# Substitutions in a minibinder against a UspA family protein

A helical tyrosine, flanked by an aspartate and a tryptophan, stands out at this site on a nucleotide-binding universal stress UspA family protein from Desulfobacterales. A 91-residue minibinder meets the site with two helices. All structures and binding effects here are model predictions, not experimental findings.

Target: MTTEKSIDKILFALELSSLSKSVAEWVKVMGKQFNAEVHVLHVVPELDYWKVAYAISPRHLDDENKILNNAENQVESFCQKNLEALPGLKTKVVIGNPAEEIVNYIKDESISMAVMGTHAKSGLDRTLFGSVADRVLRLSPVPVFTVNPDPPEN

Starting binder: GSSEEDEEFEEELKKFEEGFEILMEFLREAKRAYREDGDFAESYLEIAKEHARFFLEVLEEFLEREIRRGRPERDIRRIRELIRRLERALR

Folding the sequences together gives this model.
């Protein structure tokens, strides 16, 4: 059979930001056009102060689980509202370094193409990690489709 | 020695200061989005507030630990200032 590239699995790297709805519109377009299995990954950035939290008391792992559970609920709600047209979504929420977790997911799940936003001026991961999109573009073994936000309204 | 303890404190406080700046930007963005699209932005704002509440809890425990360690008052005041600013932002 042929060795042609195909886009079977698309990853939506969901940041839960003001950009997320506009990026989701493109994920729907791509998922339908390629008839692809769509995965949604949200990375809760682990901030450096969490290292101090663990050193103070291991019980803060329970508090992290509360943050993780809340993020999981928000991802599910977002997907129900904005991605309902895509059946069989696979969703995952992890804590970690966003670019690293996205690239690991791409490799571990054999993702064919990633879709993500760019140019967020703020957000939890920007100051600490720099541009997640730039790092994913440099490290990704697959094509990355990036969505730039519209200018904000006056 | 005390030089090592001072270096550890400064490294830890720096992590809190960096985290504070990130969380303030996150809260600011979430509040702006809330004004523009209530349904999505309410969920987004709740995520941002949950991060800030966790940060506040950890800061308070950091303060207590540093008081128990006998950290000079000038250093204790630096922690208290972050707590005060965060509490104001959460109102």
């Amino acid at each position: 059979m042929t060795t042609e590239k195909s886009i079977d699995k698309i990853l939506f790297a969901l940041e839960l930001s003001s950009l997320s709805k506009s990026v989701a519109e493109w994920v729907k377009v791509m998922g339908k056009q390629f008839n692809a299995e769509v995965h949604v990954l949200h990375v809760v950035p682990e901030l450096d102060y969490w290292k101090v939290a663990y050193a103070i008391s291991p019980r803060h792992l329970d508090d992290e689980n509360k943050i993780l559970n809340n993020a999981e609920n928000q991802v599910e709600s977002f997907c129900q509202k904005n991605l309902e047209a895509l059946p069989g979504l696979k969703t995952k929420v992890v804590i970690g370094n966003p670019a690293e977790e996205i690239v690991n997911y791409i490799k571990d799940e054999s993702i064919s193409m990633a879709v993500m936003g760019t140019h967020a001026k703020s957000g939890l991961d920007r100051t600490l990690f720099g541009s997640v999109a730039d790092r994913v573009l440099r490290l990704s073994p697959v094509p990355v489709f990036t969505v730039n936000p519209d200018p904000p309204e006056n | 020695g005390s030089s090592e303890e001072d270096e550890e404190f400064e490294e830890e406080l720096k992590k809190f200061e960096e985290g504070f700046e990130i969380l303030m930007e996150f809260l600011r963005e979430a509040k702006r989005a809330y004004r523009e699209d209530g349904d999505f932005a309410e969920s987004y704002l709740e995520i941002a507030k949950e991060h800030a509440r966790f940060f506040l809890e950890v800061l308070e425990e950091f303060l207590e630990r540093e008081i128990r360690r006998g950290r000079p008052e000038r250093d204790i005041r630096r922690i208290r200032e972050l707590i005060r600013r965060l509490e104001r932002a959460l109102r």

That tyrosine is target Tyr49. Every substitution is in the binder, and each variant is compared with the baseline, the best design so far.

## p.Phe40Val and p.Phe55Asp

In helix 2, Phe40 rests against target Ser17, Lys21 and Phe78, and Phe55 against target Tyr49. The variant is predicted to bind far less strongly. It has no reliable placement. Valine shortens the reach at one position and aspartate puts a charge beside a ring at the other; either could be responsible.

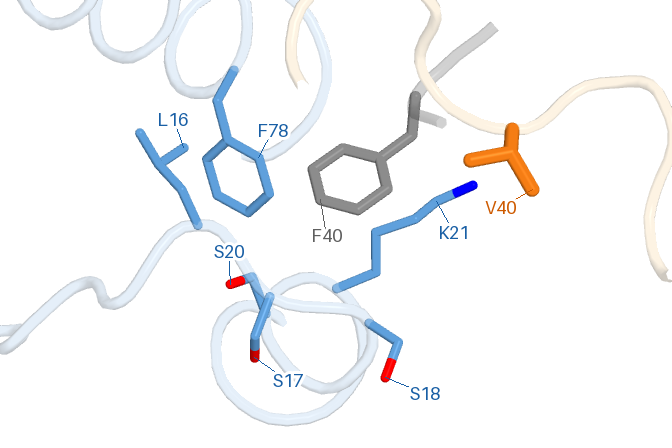
p.Phe40Val, overlaid on the baseline pose near target Ser17, Lys21 and Phe78, with the old side chain gray, the new one orange and target residues blue. The close-ups each come from a single predicted structure, whose polar contacts are dashed; the text goes by what most predictions agree on, which may be fewer bonds.

## p.Glu12Leu, p.Ile22Lys and p.Asp37His

In helix 1, Glu12 touches target Val52, and Ile22 meets target Leu47, Leu124, Thr127 and Leu128. The binder's loop residue Asp37 forms a salt bridge with target Lys21. The change seems to hurt predicted binding. The complex is uncertain, though a lysine among leucines and the loss of a charge pair are plausible costs.

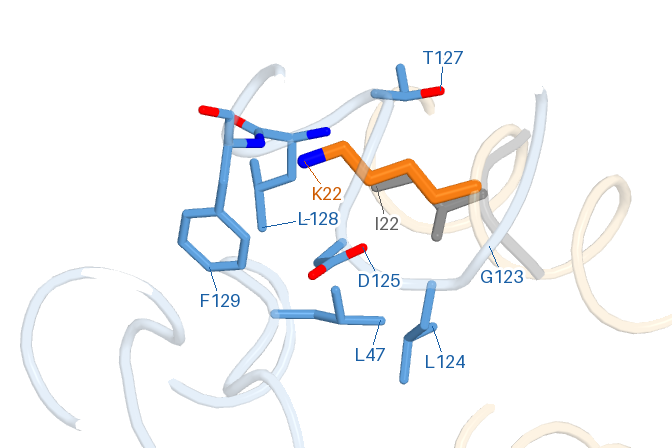
p.Ile22Lys, overlaid on the baseline pose near target Leu47, Leu124 and Leu128.

## p.Glu29Lys and p.Glu46Tyr

Glu29, in helix 1, hydrogen-bonds to target Ser18 and Ser122, while Glu46, in helix 2, only grazes target Asn70. With these substitutions, the complex is predicted to form much less readily. No dependable pose emerges. Lysine cannot accept hydrogen bonds from the serines, which may matter, although the tyrosine could contribute.

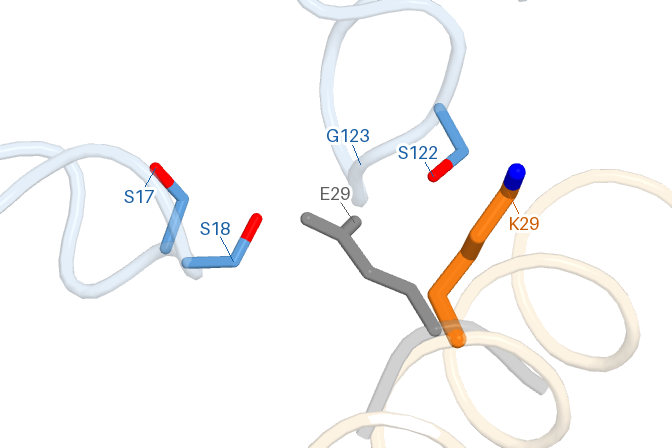
p.Glu29Lys, overlaid on the baseline pose near target Ser18 and Ser122.

## p.Phe26Tyr, p.Ile47Pro and p.Phe55Tyr

Phe26, in helix 1, contacts target Leu124. In helix 2, Ile47 touches target Gln74 and Phe55 target Tyr49. The variant is expected to bind less strongly. Its position on the target is unresolved. Proline tends to disrupt a helix, making it a likelier cause than the added hydroxyls.

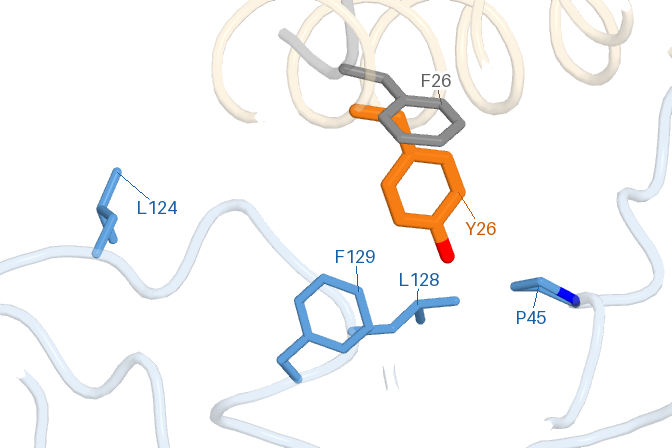
p.Phe26Tyr near target Leu124, Leu128 and Phe129.

## p.Phe26Trp, p.Asp37Gln and p.Phe54Leu

Phe26 touches target Leu124, and Asp37 pairs with target Lys21. Phe54, in helix 2, spreads across target Tyr49, Trp50, His60, Asp63 and Ile67. The change seems to do little to predicted binding.

Trp26 finds no lasting partner, Gln37 hydrogen-bonds to the backbone of target Ser18, and Leu54 settles against target Asp63, Lys66 and Ile67. Gains and losses may cancel.

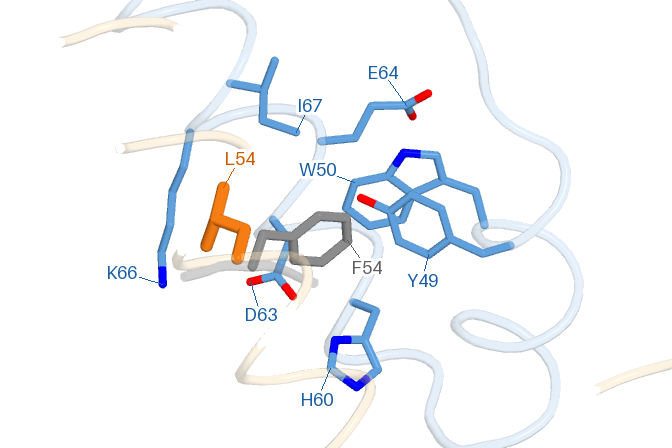
p.Phe54Leu near target Tyr49, Asp63, Lys66 and Ile67.

## p.Glu29Asp, p.Phe54Thr and p.Val58Ala

Glu29 bonds to target Ser18 and Ser122, and Phe54 spans target Tyr49 to Ile67. Val58, a turn further along, touches target Tyr49, Ala53 and His60. If the binder undergoes these substitutions, its complex is expected to form far less readily. The model cannot place it with confidence. Threonine, small, polar and poorly suited to helices, may leave target Ile67 inadequately covered.

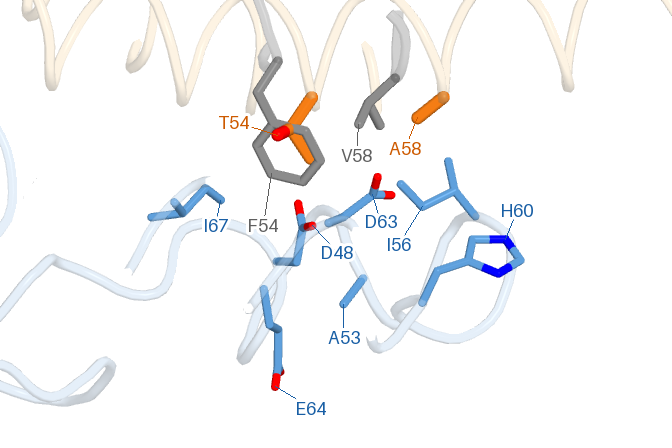
p.Phe54Thr and p.Val58Ala near target Ala53, His60 and Ile67.

## p.Phe54Leu

Here the only residue replaced is Phe54, whose ring touches target Tyr49, Trp50, His60, Asp63 and Ile67. The variant is predicted to bind more strongly, and it becomes the baseline.

Leu54 lies against target Asp63, Lys66 and Ile67. A compact, helix-friendly hydrophobe may fit better than the ring despite its shorter reach. By inference, p.Phe26Trp and p.Asp37Gln together offset this benefit earlier.

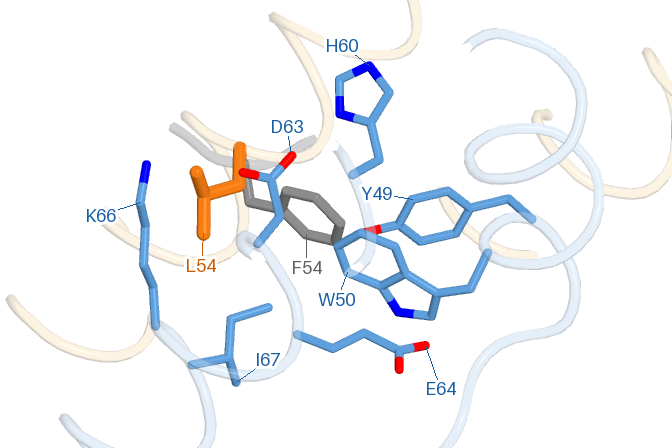
p.Phe54Leu beside target Asp63, Lys66 and Ile67.

## p.Lys15Trp and p.Phe16Met

These helix 1 neighbors both touch target Tyr49 and Val52, and Lys15 also reaches target Asp48. The change seems to hurt predicted binding badly. No trustworthy pose remains. Losing a positive charge near the aspartate, or a ring beside the tyrosine, could explain it.

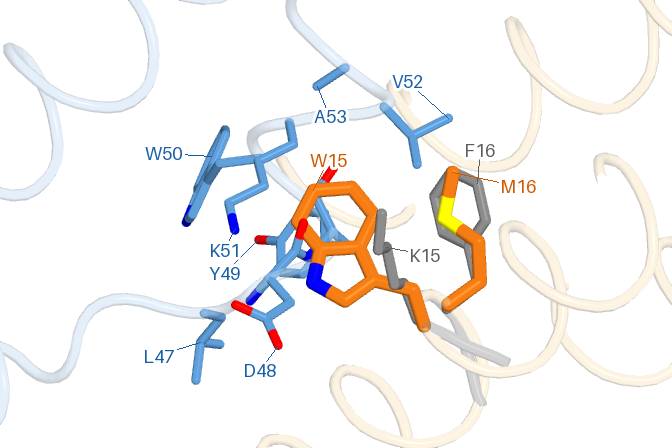
p.Lys15Trp and p.Phe16Met, overlaid on the baseline pose near target Asp48, Tyr49 and Val52.

## p.Ile47Tyr and p.Val58Ala

Ile47 touches target Gln74, while Val58 meets target Tyr49, Ala53 and His60. With this pair, the complex is predicted to form more readily, and both substitutions enter the baseline.

Tyr47 extends over target Asn70, Ala71 and Gln74, and Ala58 keeps only target Tyr49. Binder Glu61 now leans on target His60, while binder Lys15 leaves target Tyr49. The ring's broader coverage may help, as may alanine's helical preference; their effects are not separated.

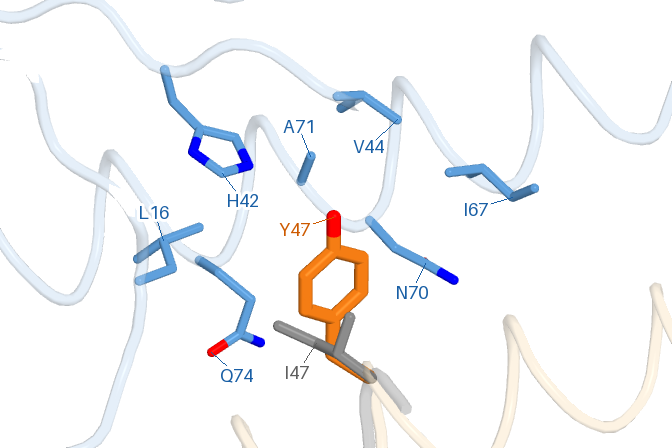
p.Ile47Tyr near target Asn70, Ala71 and Gln74.

## p.Phe26Arg, p.Glu29Asp and p.His51Met

In this baseline, Phe26 has no persistent target contact, Glu29 bonds to target Ser18, and His51, in helix 2, touches target Ile67. The variant is predicted to bind much less strongly. Its pose is unreliable, so contacts offer no explanation. Arginine may be unwelcome near the target's leucines or may disturb the binder's own packing.

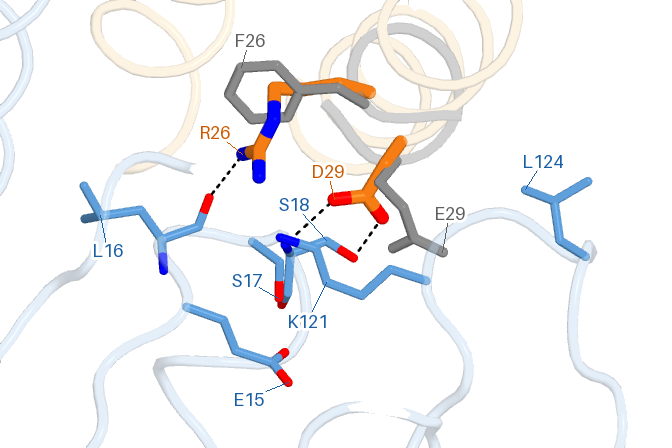
p.Glu29Asp and p.Phe26Arg near target Leu16, Ser18 and Leu124.

## p.Ala33Ser and p.Leu54His

Ala33, in helix 1, sits against target Ser18, and Leu54 against target Asp63, Lys66 and Ile67. The change seems to hurt greatly in the predictions. No convincing complex appears. Histidine, like threonine before it, makes position 54 polar, which may be the problem, although serine could share the blame.

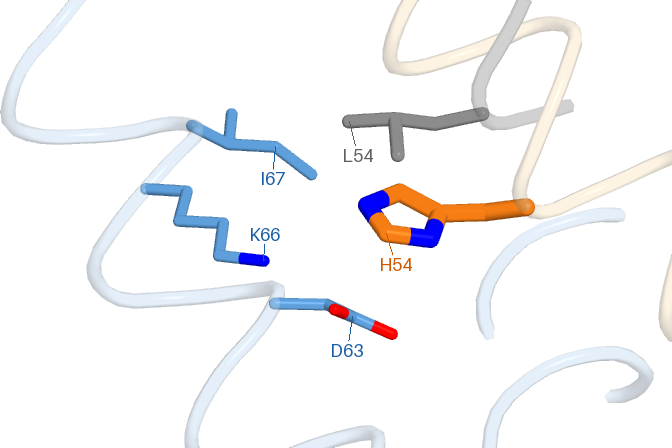
p.Leu54His near target Asp63, Lys66 and Ile67.

## p.Arg32Pro, p.Asp39Val and p.Glu61Arg

Arg32, in helix 1, brushes target Lys121, and Asp39, in helix 2, brushes target Lys81. Further along, Glu61 forms a salt bridge with target Arg59 and a hydrogen bond with target His60. After these substitutions, the complex is expected to form far less readily. Its placement is uncertain. Arginine would probably repel target Arg59, and proline may distort helix 1.

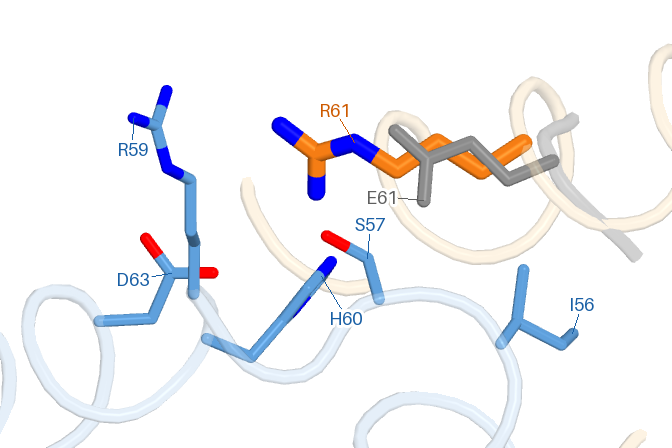
p.Glu61Arg near target Arg59 and His60.

## p.Glu29Asp and p.Glu61Asp

Glu29 bonds to target Ser18, and Glu61 engages target Arg59 and His60. The variant is expected to bind more strongly, and both substitutions carry forward.

Asp29 nestles against target Ser17 and Ser18, bonding to both the side chain and backbone of the latter. Asp61 keeps the salt bridge and hydrogen bond, and the backbone of binder Ser43 gains a bond to target Gln74. Shorter acids may hold these interactions with less flexibility to lose. The earlier setbacks involving p.Glu29Asp, like that involving p.Val58Ala, therefore likely reflect the accompanying substitutions.

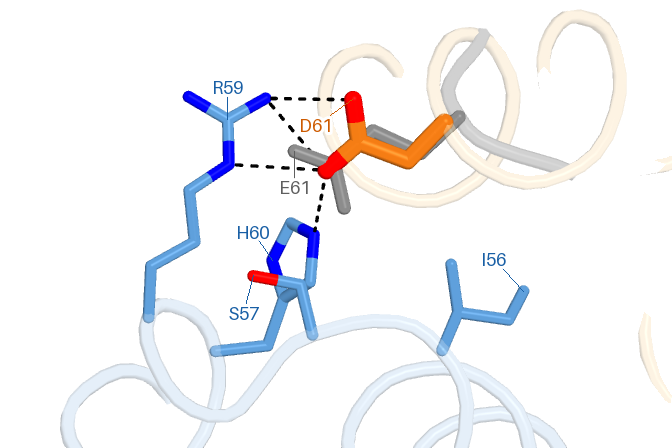
p.Glu61Asp beside target Arg59 and His60.

## p.Glu25Trp, p.Phe26Leu and p.His51Asn

Glu25, in helix 1, has no regular partner, Phe26 skims target Leu16 and Leu124, and His51 touches target Ile67. The change seems to help predicted binding, and all three join the baseline.

Trp25 lies against target Ser17 and His119, Leu26 just reaches target Leu16, and Asn51 hydrogen-bonds to target Asn70. Other contacts shift: binder Lys15 regains target Tyr49 and binder Ser43 bonds to target Ser77, while binder Leu54 leaves target Asp63. The indole's coverage and the amide's bond are both plausible contributors.

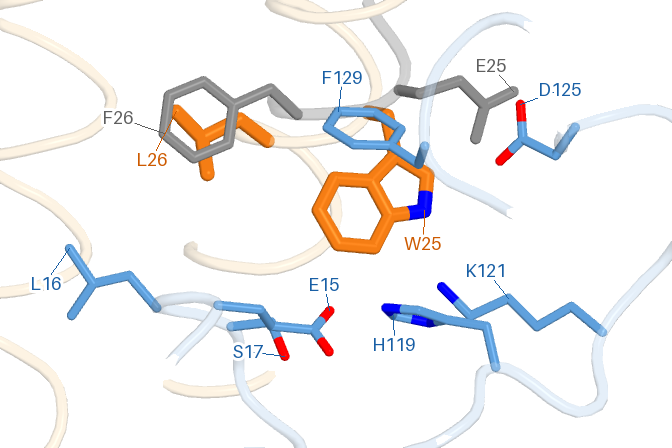
p.Glu25Trp and p.Phe26Leu near target Leu16, Ser17 and His119.

## p.Phe40Trp, p.Asn51Leu and p.Phe55Met

Phe40 now only grazes target Lys21 and Lys81, Asn51 bonds to target Asn70, and Phe55 rests on target Tyr49. With these substitutions, the complex is predicted to form less readily.

Trp40 contacts target Ser17, Phe78 and Lys81, Leu51 touches target Ile67, and Met55 stays with target Tyr49. Losing the hydrogen bond at 51 or the ring at 55 may outweigh the added packing.

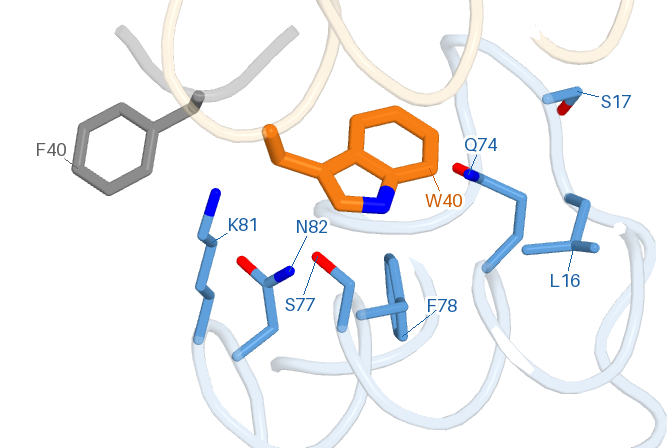
p.Phe40Trp near target Ser17, Phe78 and Lys81.

## The resulting design

The best design carries p.Glu25Trp, p.Phe26Leu, p.Glu29Asp, p.Ile47Tyr, p.His51Asn, p.Phe54Leu, p.Val58Ala and p.Glu61Asp. It is predicted to bind far better than the starting binder, with a confidently modelled interface.

Final binder: GSSEEDEEFEEELKKFEEGFEILMWLLRDAKRAYREDGDFAESYLEYAKENARLFLEALEDFLEREIRRGRPERDIRRIRELIRRLERALR

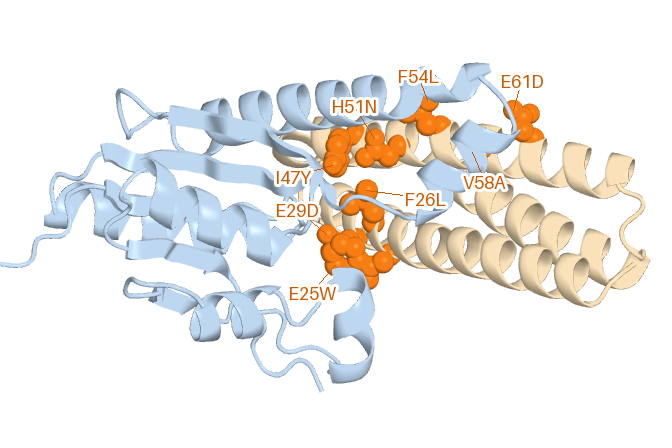
The final complex, with the target pale blue, the binder pale orange and side chains that differ from the start as orange spheres.

## What the predictions favor

The predictions favor surrounding target Tyr49 with binder Lys15, Phe16, Phe55 and Ala58, and keeping hydrophobic binder Ile22 against target Leu47, Leu128 and Phe129. Leucine at binder position 54, near target Lys66, is the only substitution shown to help by itself.

The other preferences come from combined substitutions. Broad rings suit binder position 25, by target His119, and position 47, over target Asn70 to Gln74. Short acids suit position 29, at target Ser18, and position 61, at target Arg59 and His60. A small amide at position 51 complements target Asn70.

The predictions argue against proline within the helices, positive charge at binder positions 22, 26, 29 or 61, and polar side chains at 54. Every variant replacing binder Phe16 or Phe55 also fares worse, though always with other substitutions present. More contact alone does not ensure better predicted binding.